Minibinder design against the TsaE protein of Flavobacteriales

The surface that the binder covered was a mostly helical patch on the tRNA threonylcarbamoyladenosine biosynthesis protein TsaE from Flavobacteriales. It combined the rings of several phenylalanines with polar side chains, including an asparagine, a serine and a glutamate. The binder was a 67-residue miniprotein that laid its first and third helices across this patch.

Target sequence: MIIEIENESALKQAAEKLISTYGLGVYAFKGDMGAGKTTFIRNILHYIGISDFEGSPTFAIIQCYGGTNLIYHLDCYRIENQAEGFDIGLFELFTDSAYFFIEWPEKIESFLPTNVIWVYIRKEENSEKRIIEITHDNQP

Starting binder sequence: SSKEEDDTMIKAFQVMKALAANGEDVNEETVARGLIEDKGVTQAMIDKMRPLIRSLLARFLRVLAKQ

A model of the two together, with the target as the first chain:
């Protein structure tokens, strides 16, 4: 699925489409620094009822939000060694029935479950336009 | 821990997941066999890291038991 993003309204519609299509699960966000990953996650969190977005948890790595469902926002940017995932309890964490929104997922590749929803975000050259490409690993 | 030790722990985790996915027993012997046969880890390294591998195995088995 490919979605063009020209404005905030399109970004909100993309967030709704993504969540309505896949529901609870693991969403892995890829894209260069400044491509719009965190902004898109903010819109997703707003759609699922989180009005107090706290930004990317770059230092804490994991931010949890409550509500109807458990919601985890992960920012793996500062992870330098994949084995650090053992100390922070990643493989236990992914057993929860929850939303997981992961920035820099390549830092924790061995800990990712099967059935990940991959969200690729890129900025078009000489434009504020973004392209969001969504792929899903083969079914459970 | 060193990079080599960290890599071995990741390999042990990968072996445990593969064994569970295939419906095979997950224990010290099967993990050690997978490390040697599939991941190229030496028996000397396994012996060195045995306490850490045992700790990871216990955590892995607790997670499986909750499912």
């Amino acid at each position: 699925m490919i979605i063009e993003i020209e404005n905030e309204s399109a970004l909100k519609q993309a967030a709704e489409k993504l969540i309505s299509t896949y529901g609870l699960g693991v969403y892995a966000f890829k894209g260069d620094m400044g491509a719009g990953k965190t902004t898109f996650i903010r819109n997703i969190l707003h759609y699922i009822g989180i009005s107090d977005f706290e930004g990317s948890p770059t230092f804490a790595i994991i931010q949890c939000y409550g509500g109807t469902n458990l919601i985890y926002h992960l920012d793996c940017y500062r992870i330098e060694n994949q084995a650090e995932g053992f100390d922070i309890g990643l493989f236990e964490l992914f057993t929860d029935s929850a939303y997981f929104f992961i920035e820099w997922p390549e830092k924790i590749e061995s800990f990712l479950p099967t059935n990940v929803i991959w969200v690729y975000i890129r900025k078009e050259e000489n434009s504020e336009k973004r392209i969001i490409e969504i792929t899903h690993d083969n079914q459970p | 821990s060193s990079k080599e030790e960290d890599d071995t722990m990741i390999k042990a985790f990968q072996v445990m997941k593969a064994l569970a996915a295939n419906g095979e027993d997950v224990n010290e012997e099967t993990v050690a066999r997978g490390l040697i046969e599939d991941k190229g880890v030496t028996q000397a390294m396994i012996d060195k890291m045995r306490p850490l591998i045992r700790s990871l195995l216990a955590r892995f088995l607790r997670v499986l038991a909750k499912q």

Nothing was measured in the lab, so every structure and every effect described here is a computed prediction. Each trial applied one or more swaps to the incumbent, meaning the best design up to that point, and was judged against it. Swap positions always refer to the binder.

Trial 1 swapped R to G at position 59, and predicted affinity fell sharply. In the starting design, this arginine on the third helix had formed a salt bridge with target E92, donated a hydrogen bond to the backbone of target F86 and lain against the ring of target F91. Arginine suits such a spot because its long hydrocarbon stem can cover a ring while its charged tip reaches polar partners. Glycine offers neither feature and also tends to loosen a helix, which may be why the variant could not be placed reliably on the target. The starting design remained the incumbent.

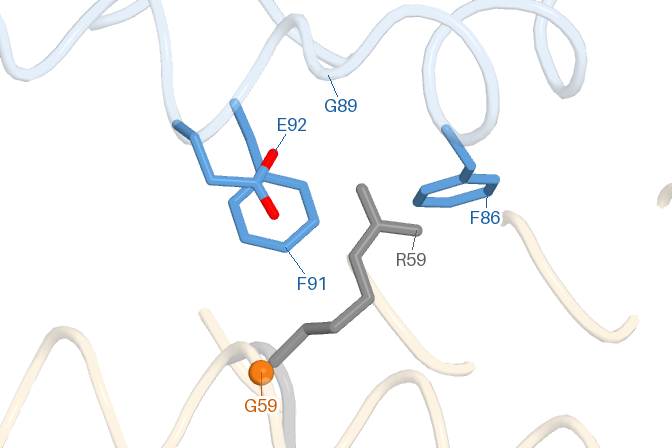
R to G at binder position 59, overlaid on the incumbent's pose, with the old side chain in gray, the new residue in orange and target F86, G89, F91 and E92 in blue. Dashes in these pictures mark polar contacts in a single prediction; a bond that most other predictions lack is treated as absent in the text.

In trial 2, R to M at position 50 was predicted to stabilize the complex. This position also belonged to the third helix, but neither the arginine nor the methionine kept up any contact with the target, so the interface did not explain the gain. Replacing a charged side chain with a flexible nonpolar one may have suited the binder's own fold. The variant became the incumbent, and M50 was carried forward.

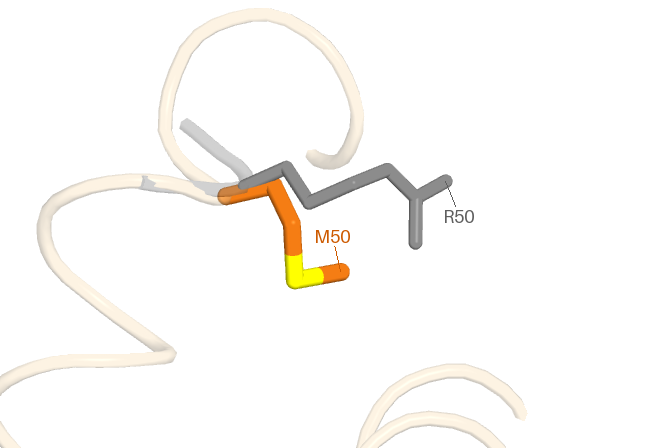
R to M at binder position 50, with no target residue near enough to be shown.

Trial 3 changed D to N at position 6, a swap computed to be highly unfavorable. The aspartate, near the start of the first helix, had made a hydrogen bond to target N81 and rested against both that residue and target A83. With asparagine there, no dependable bound arrangement emerged. The two side chains are almost the same size, but asparagine lacks the negative charge and replaces an accepting oxygen with a donor group. The result suggested that the carboxylate itself mattered beside target N81. The incumbent kept its aspartate.

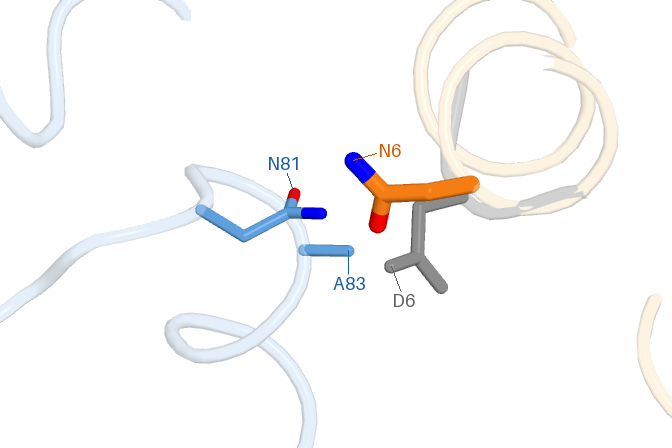
D to N at binder position 6, overlaid on the incumbent's pose beside target N81 and A83.

Trial 4 combined D to E at position 6 with F to L at position 60, and the pair was predicted to weaken binding greatly. Binder D6 had been hydrogen bonded to target N81, while binder F60, on the third helix, had leaned on target F91. Glutamate keeps the charge but holds it one carbon farther out, and leucine stays nonpolar but gives up the ring. The variant's position on the target was uncertain, and this trial alone could not divide the blame between the swaps. Neither was kept.

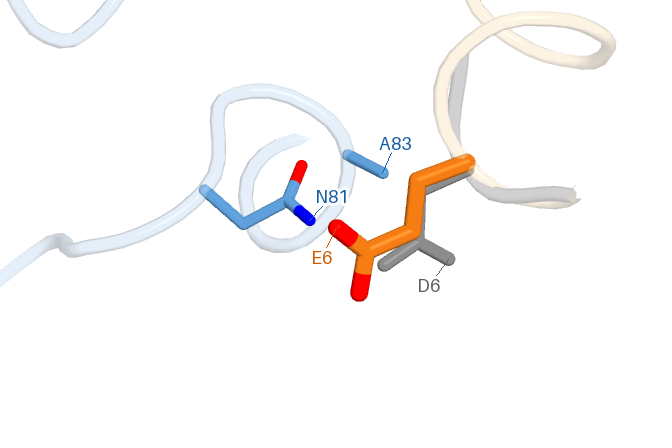
D to E at binder position 6, overlaid on the incumbent's pose near target N81 and A83.

Trial 5 made the swap of F to L at position 60 by itself, and it was expected to hurt badly. The contact between binder F60 and target F91 gave way to a complex that could not be modelled with any certainty. A broad, flat ring may have fitted against the target, or supported neighboring binder side chains, in a way that branched leucine could not. Because this swap was enough to produce a loss like that of trial 4, the separate effect of glutamate at position 6 remained unknown. The incumbent was unchanged.

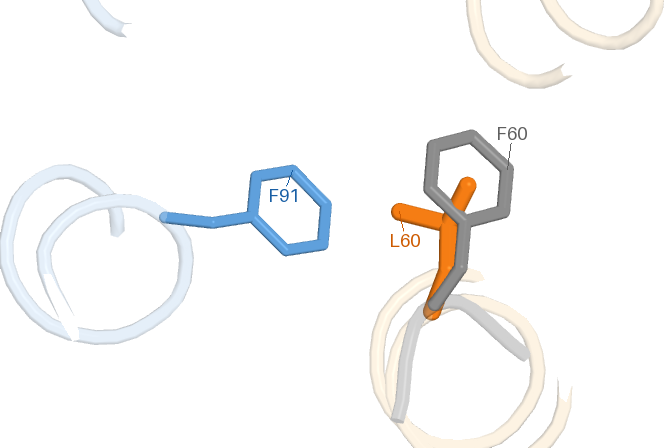
F to L at binder position 60, overlaid on the incumbent's pose next to target F91.

With V to A at position 63 in trial 6, predicted affinity rose. The valine, toward the end of the third helix, had touched target F91 and E92. Alanine kept the contact with F91 and lost the one with E92, while binder Q67 newly settled against target T95. A smaller side chain may have let this end of the helix sit more comfortably on the target, and alanine also favors helical structure more than valine does. A63 was carried forward with M50 in the new incumbent.

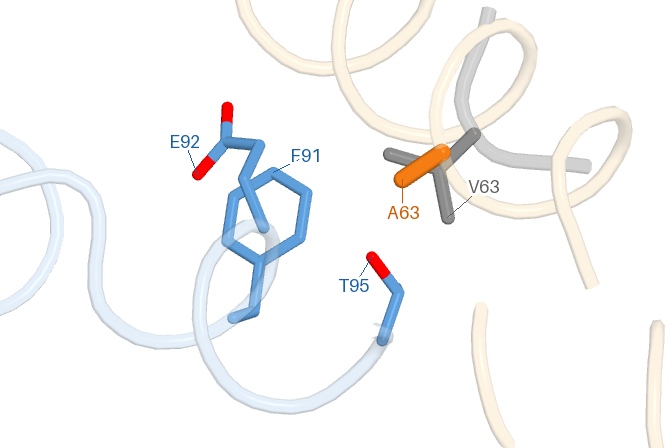
V to A at binder position 63, with target F91, E92 and T95.

In trial 7, Q to N at position 14 was predicted to destabilize the complex severely. From the first helix, the glutamine had reached target S110 and formed a hydrogen bond with it. Asparagine carries the same amide on a shorter stem and is less at home in a helix. Lost reach or a less stable helix could therefore account for the absence of a trustworthy binding mode. The swap was discarded.

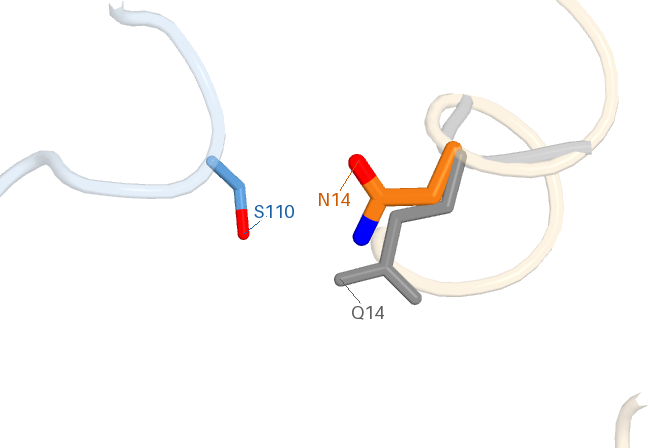
Q to N at binder position 14, overlaid on the incumbent's pose beside target S110.

Trial 8 paired Q to S at position 14 with A to H at position 63, and together they were computed to be very unfavorable. Binder Q14 had supplied the hydrogen bond to target S110, and binder A63 had sat against target F91. Serine shortened the first side chain, while histidine put a bulky ring where a methyl group had been. Either could have left the variant without a well-defined place on the target, and the trial did not separate them. The incumbent stood.

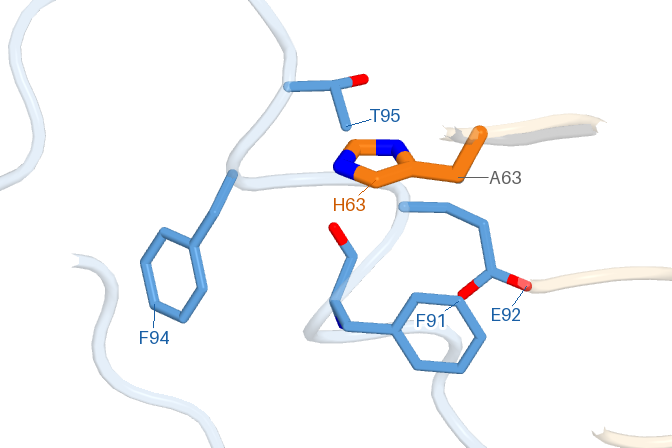
A to H at binder position 63, overlaid on the incumbent's pose among target F91, E92, F94 and T95.

Predicted affinity dropped steeply in trial 9, which swapped F to L at position 13. This phenylalanine on the first helix had nestled among target F86, F91 and F111. In the variant the binder adopted a different pose, and the leucine met target I62, Y72 and L93 instead. The shift suggested that the large ring helped anchor the binder in the target's aromatic cluster, and that a smaller nonpolar side chain was no substitute. F13 stayed in the incumbent.

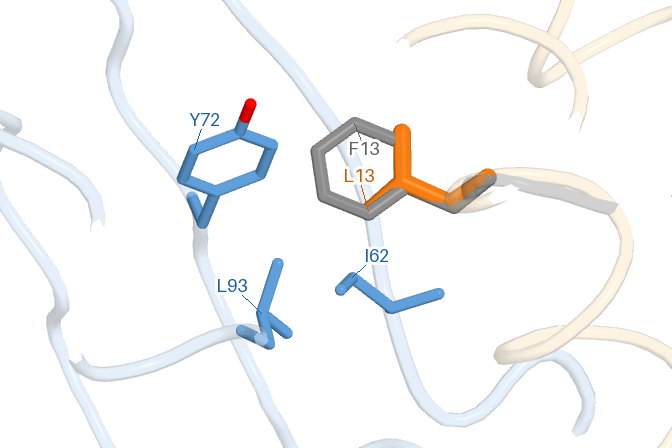
F to L at binder position 13, with the earlier binder overlaid on the variant's pose near target I62, Y72 and L93.

Trial 10 brought together A to V at position 32 and A to P at position 58, and the combination was predicted to strengthen binding. Position 32 lay on the second helix and position 58 on the third, and neither had a lasting contact with the target before or after. The touch between binder Q67 and target T95 disappeared, so the contacts offered no reason for the gain. Proline usually bends or breaks a helix and might have adjusted the binder's shape, but neither swap was tested alone. V32 and P58 both joined M50 and A63 in the incumbent.

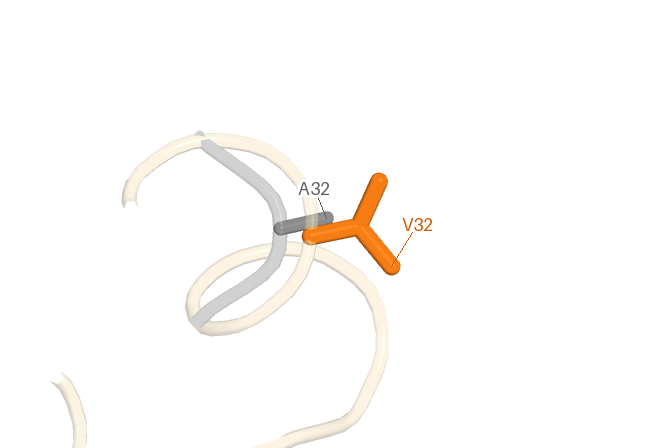
A to V at binder position 32, with no target residue within drawing range.

In trial 11, D to A at position 6 together with A to Q at position 63 was expected to hurt a great deal. Alanine at position 6 could not make the hydrogen bond that aspartate had formed with target N81. At position 63, a long polar side chain replaced the methyl group that had rested on target F91. No convincing complex was obtained, and either swap was a plausible cause. Both were dropped.

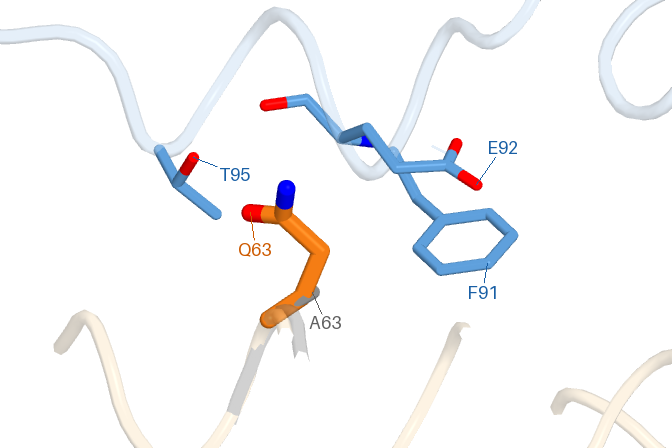
A to Q at binder position 63, overlaid on the incumbent's pose near target F91, E92 and T95.

Trial 12 tested A to Q at position 63 alone, and it was predicted to weaken binding drastically. Where alanine had fitted against target F91, glutamine left the binder's placement unresolved. This swap was thus sufficient for a loss like that of trial 11, which left the cost of alanine at position 6 undetermined. Since alanine had outranked both valine and glutamine, and histidine had appeared only in a much poorer variant, space at position 63 seemed tight. The incumbent retained A63.

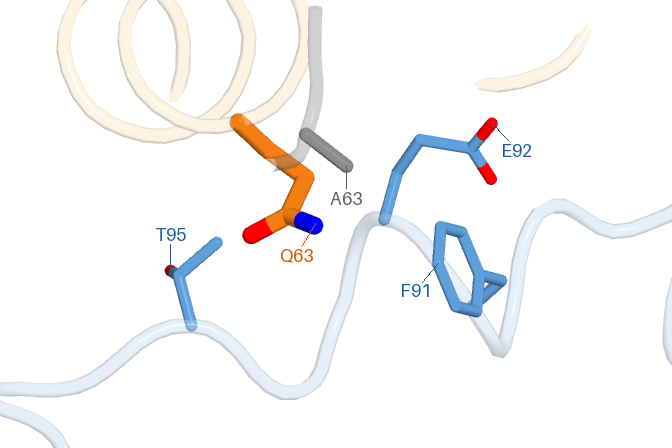
A to Q as a single swap at binder position 63, overlaid on the incumbent's pose with target F91, E92 and T95.

Trial 13 swapped Q to E at position 14 and A to E at position 21, and predicted affinity was essentially unchanged. In this incumbent, binder Q14 only grazed target S110, whereas the glutamate formed a hydrogen bond with it. Farther along the first helix, binder A21 had been clear of the target, and its replacement just brushed target T114. Glutamate is as long as glutamine, which fitted the idea that length mattered more than charge at position 14, although the two swaps could have offset each other. The added hydrogen bond brought no net gain, and the incumbent stayed.

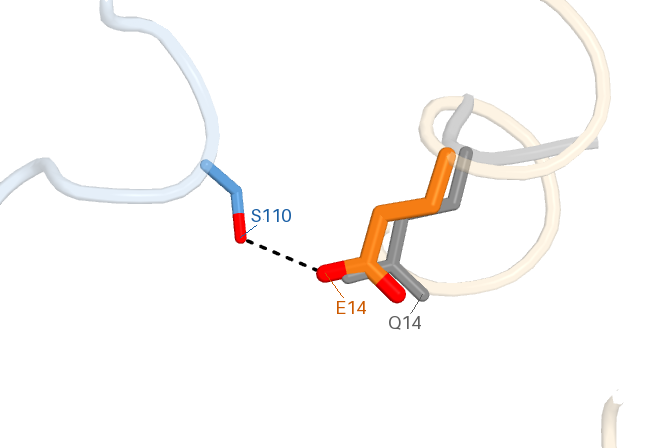
Q to E at binder position 14, beside target S110.

In trial 14, F to V at position 60 was computed to be unfavorable. By this stage binder F60 made only glancing contact with target F91, and the valine actually sat against that ring more fully, so the contacts did not account for the loss. The penalty was milder than with leucine, though measured against a different incumbent. Both smaller side chains fared worse than phenylalanine, hinting that its ring may also have supported the binder's own structure. F60 was retained.

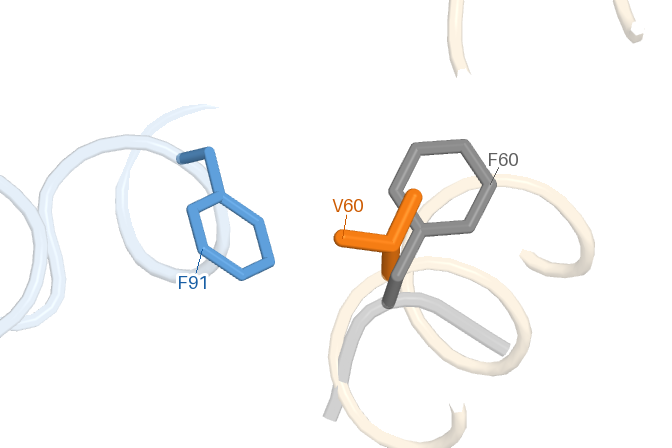
F to V at binder position 60, next to target F91.

Trial 15 joined D to R at position 6 with K to H at position 66, and the pair was predicted to destabilize the complex heavily. Binder D6 had held its hydrogen bond to target N81 and its contact with target A83, while binder K66, at the end of the third helix, had only skimmed target T95. The variant yielded no credible docked structure. A long, positive side chain in place of the aspartate was the likelier cause, given trial 3, but a contribution from the histidine could not be excluded. Neither swap was adopted.

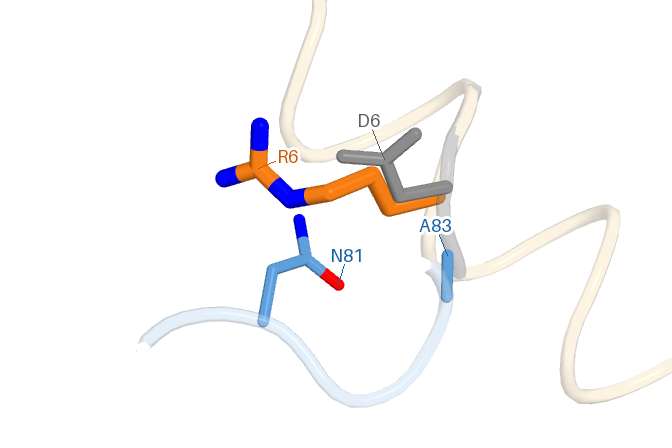
D to R at binder position 6, overlaid on the incumbent's pose beside target N81 and A83.

Trial 16 changed I to K at position 10, and predicted affinity fell a long way. The isoleucine had been tucked between the first helix and target Q82, A83, F86, S110 and F111. With lysine, the binder could not be positioned with assurance. The probable reason was that a charge had been placed in an enclosed, largely nonpolar site with no acidic partner among those residues. The incumbent kept I10.

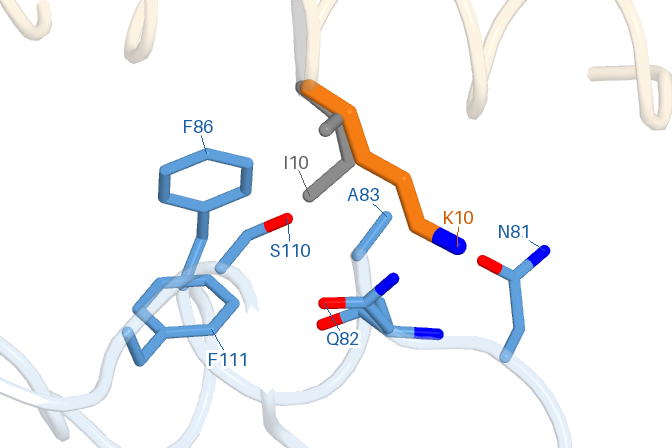
I to K at binder position 10, overlaid on the incumbent's pose among target N81, Q82, A83, F86, S110 and F111.

The best design overall was the incumbent from trial 10, which differed from the start by V32, M50, P58 and A63. It was predicted to bind far more strongly than the starting design, and its interface was modelled with confidence.

Final binder sequence: SSKEEDDTMIKAFQVMKALAANGEDVNEETVVRGLIEDKGVTQAMIDKMMPLIRSLLPRFLRALAKQ

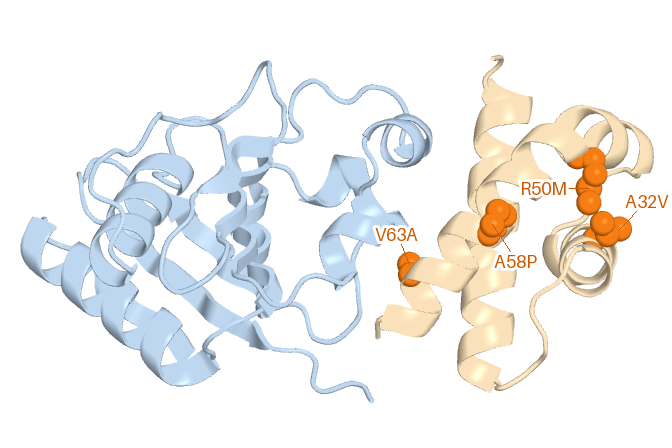
The whole final complex, with the target in pale blue, the binder in pale orange and the side chains that differ from the start as orange spheres.

The predictions favored a binder that covered target F86, F91 and F111 with nonpolar side chains and secured the edges with polar ones. On the binder's first helix, that meant an aspartate at position 6 for target N81, a branched nonpolar residue such as isoleucine at position 10, and an aromatic ring at position 13. On the third helix, it meant an arginine at position 59 to reach target E92 and the backbone of F86, a phenylalanine at position 60, and a side chain as small as alanine at position 63. Binder L56, against target F86 and F91, and binder K17, hydrogen bonded to the backbone of target S110, completed the interface but were never varied. Position 14 appeared to suit a polar side chain of glutamine's length.

The predictions argued against removing the charge at position 6 or the side chain at 59, placing a lysine at 10, shrinking the residues at 13, 14 or 60, and adding bulk at 63. Even conservative swaps could be costly in the modelled interface, while methionine at position 50, and valine at 32 together with proline at 58, were favored without any lasting contact with the target.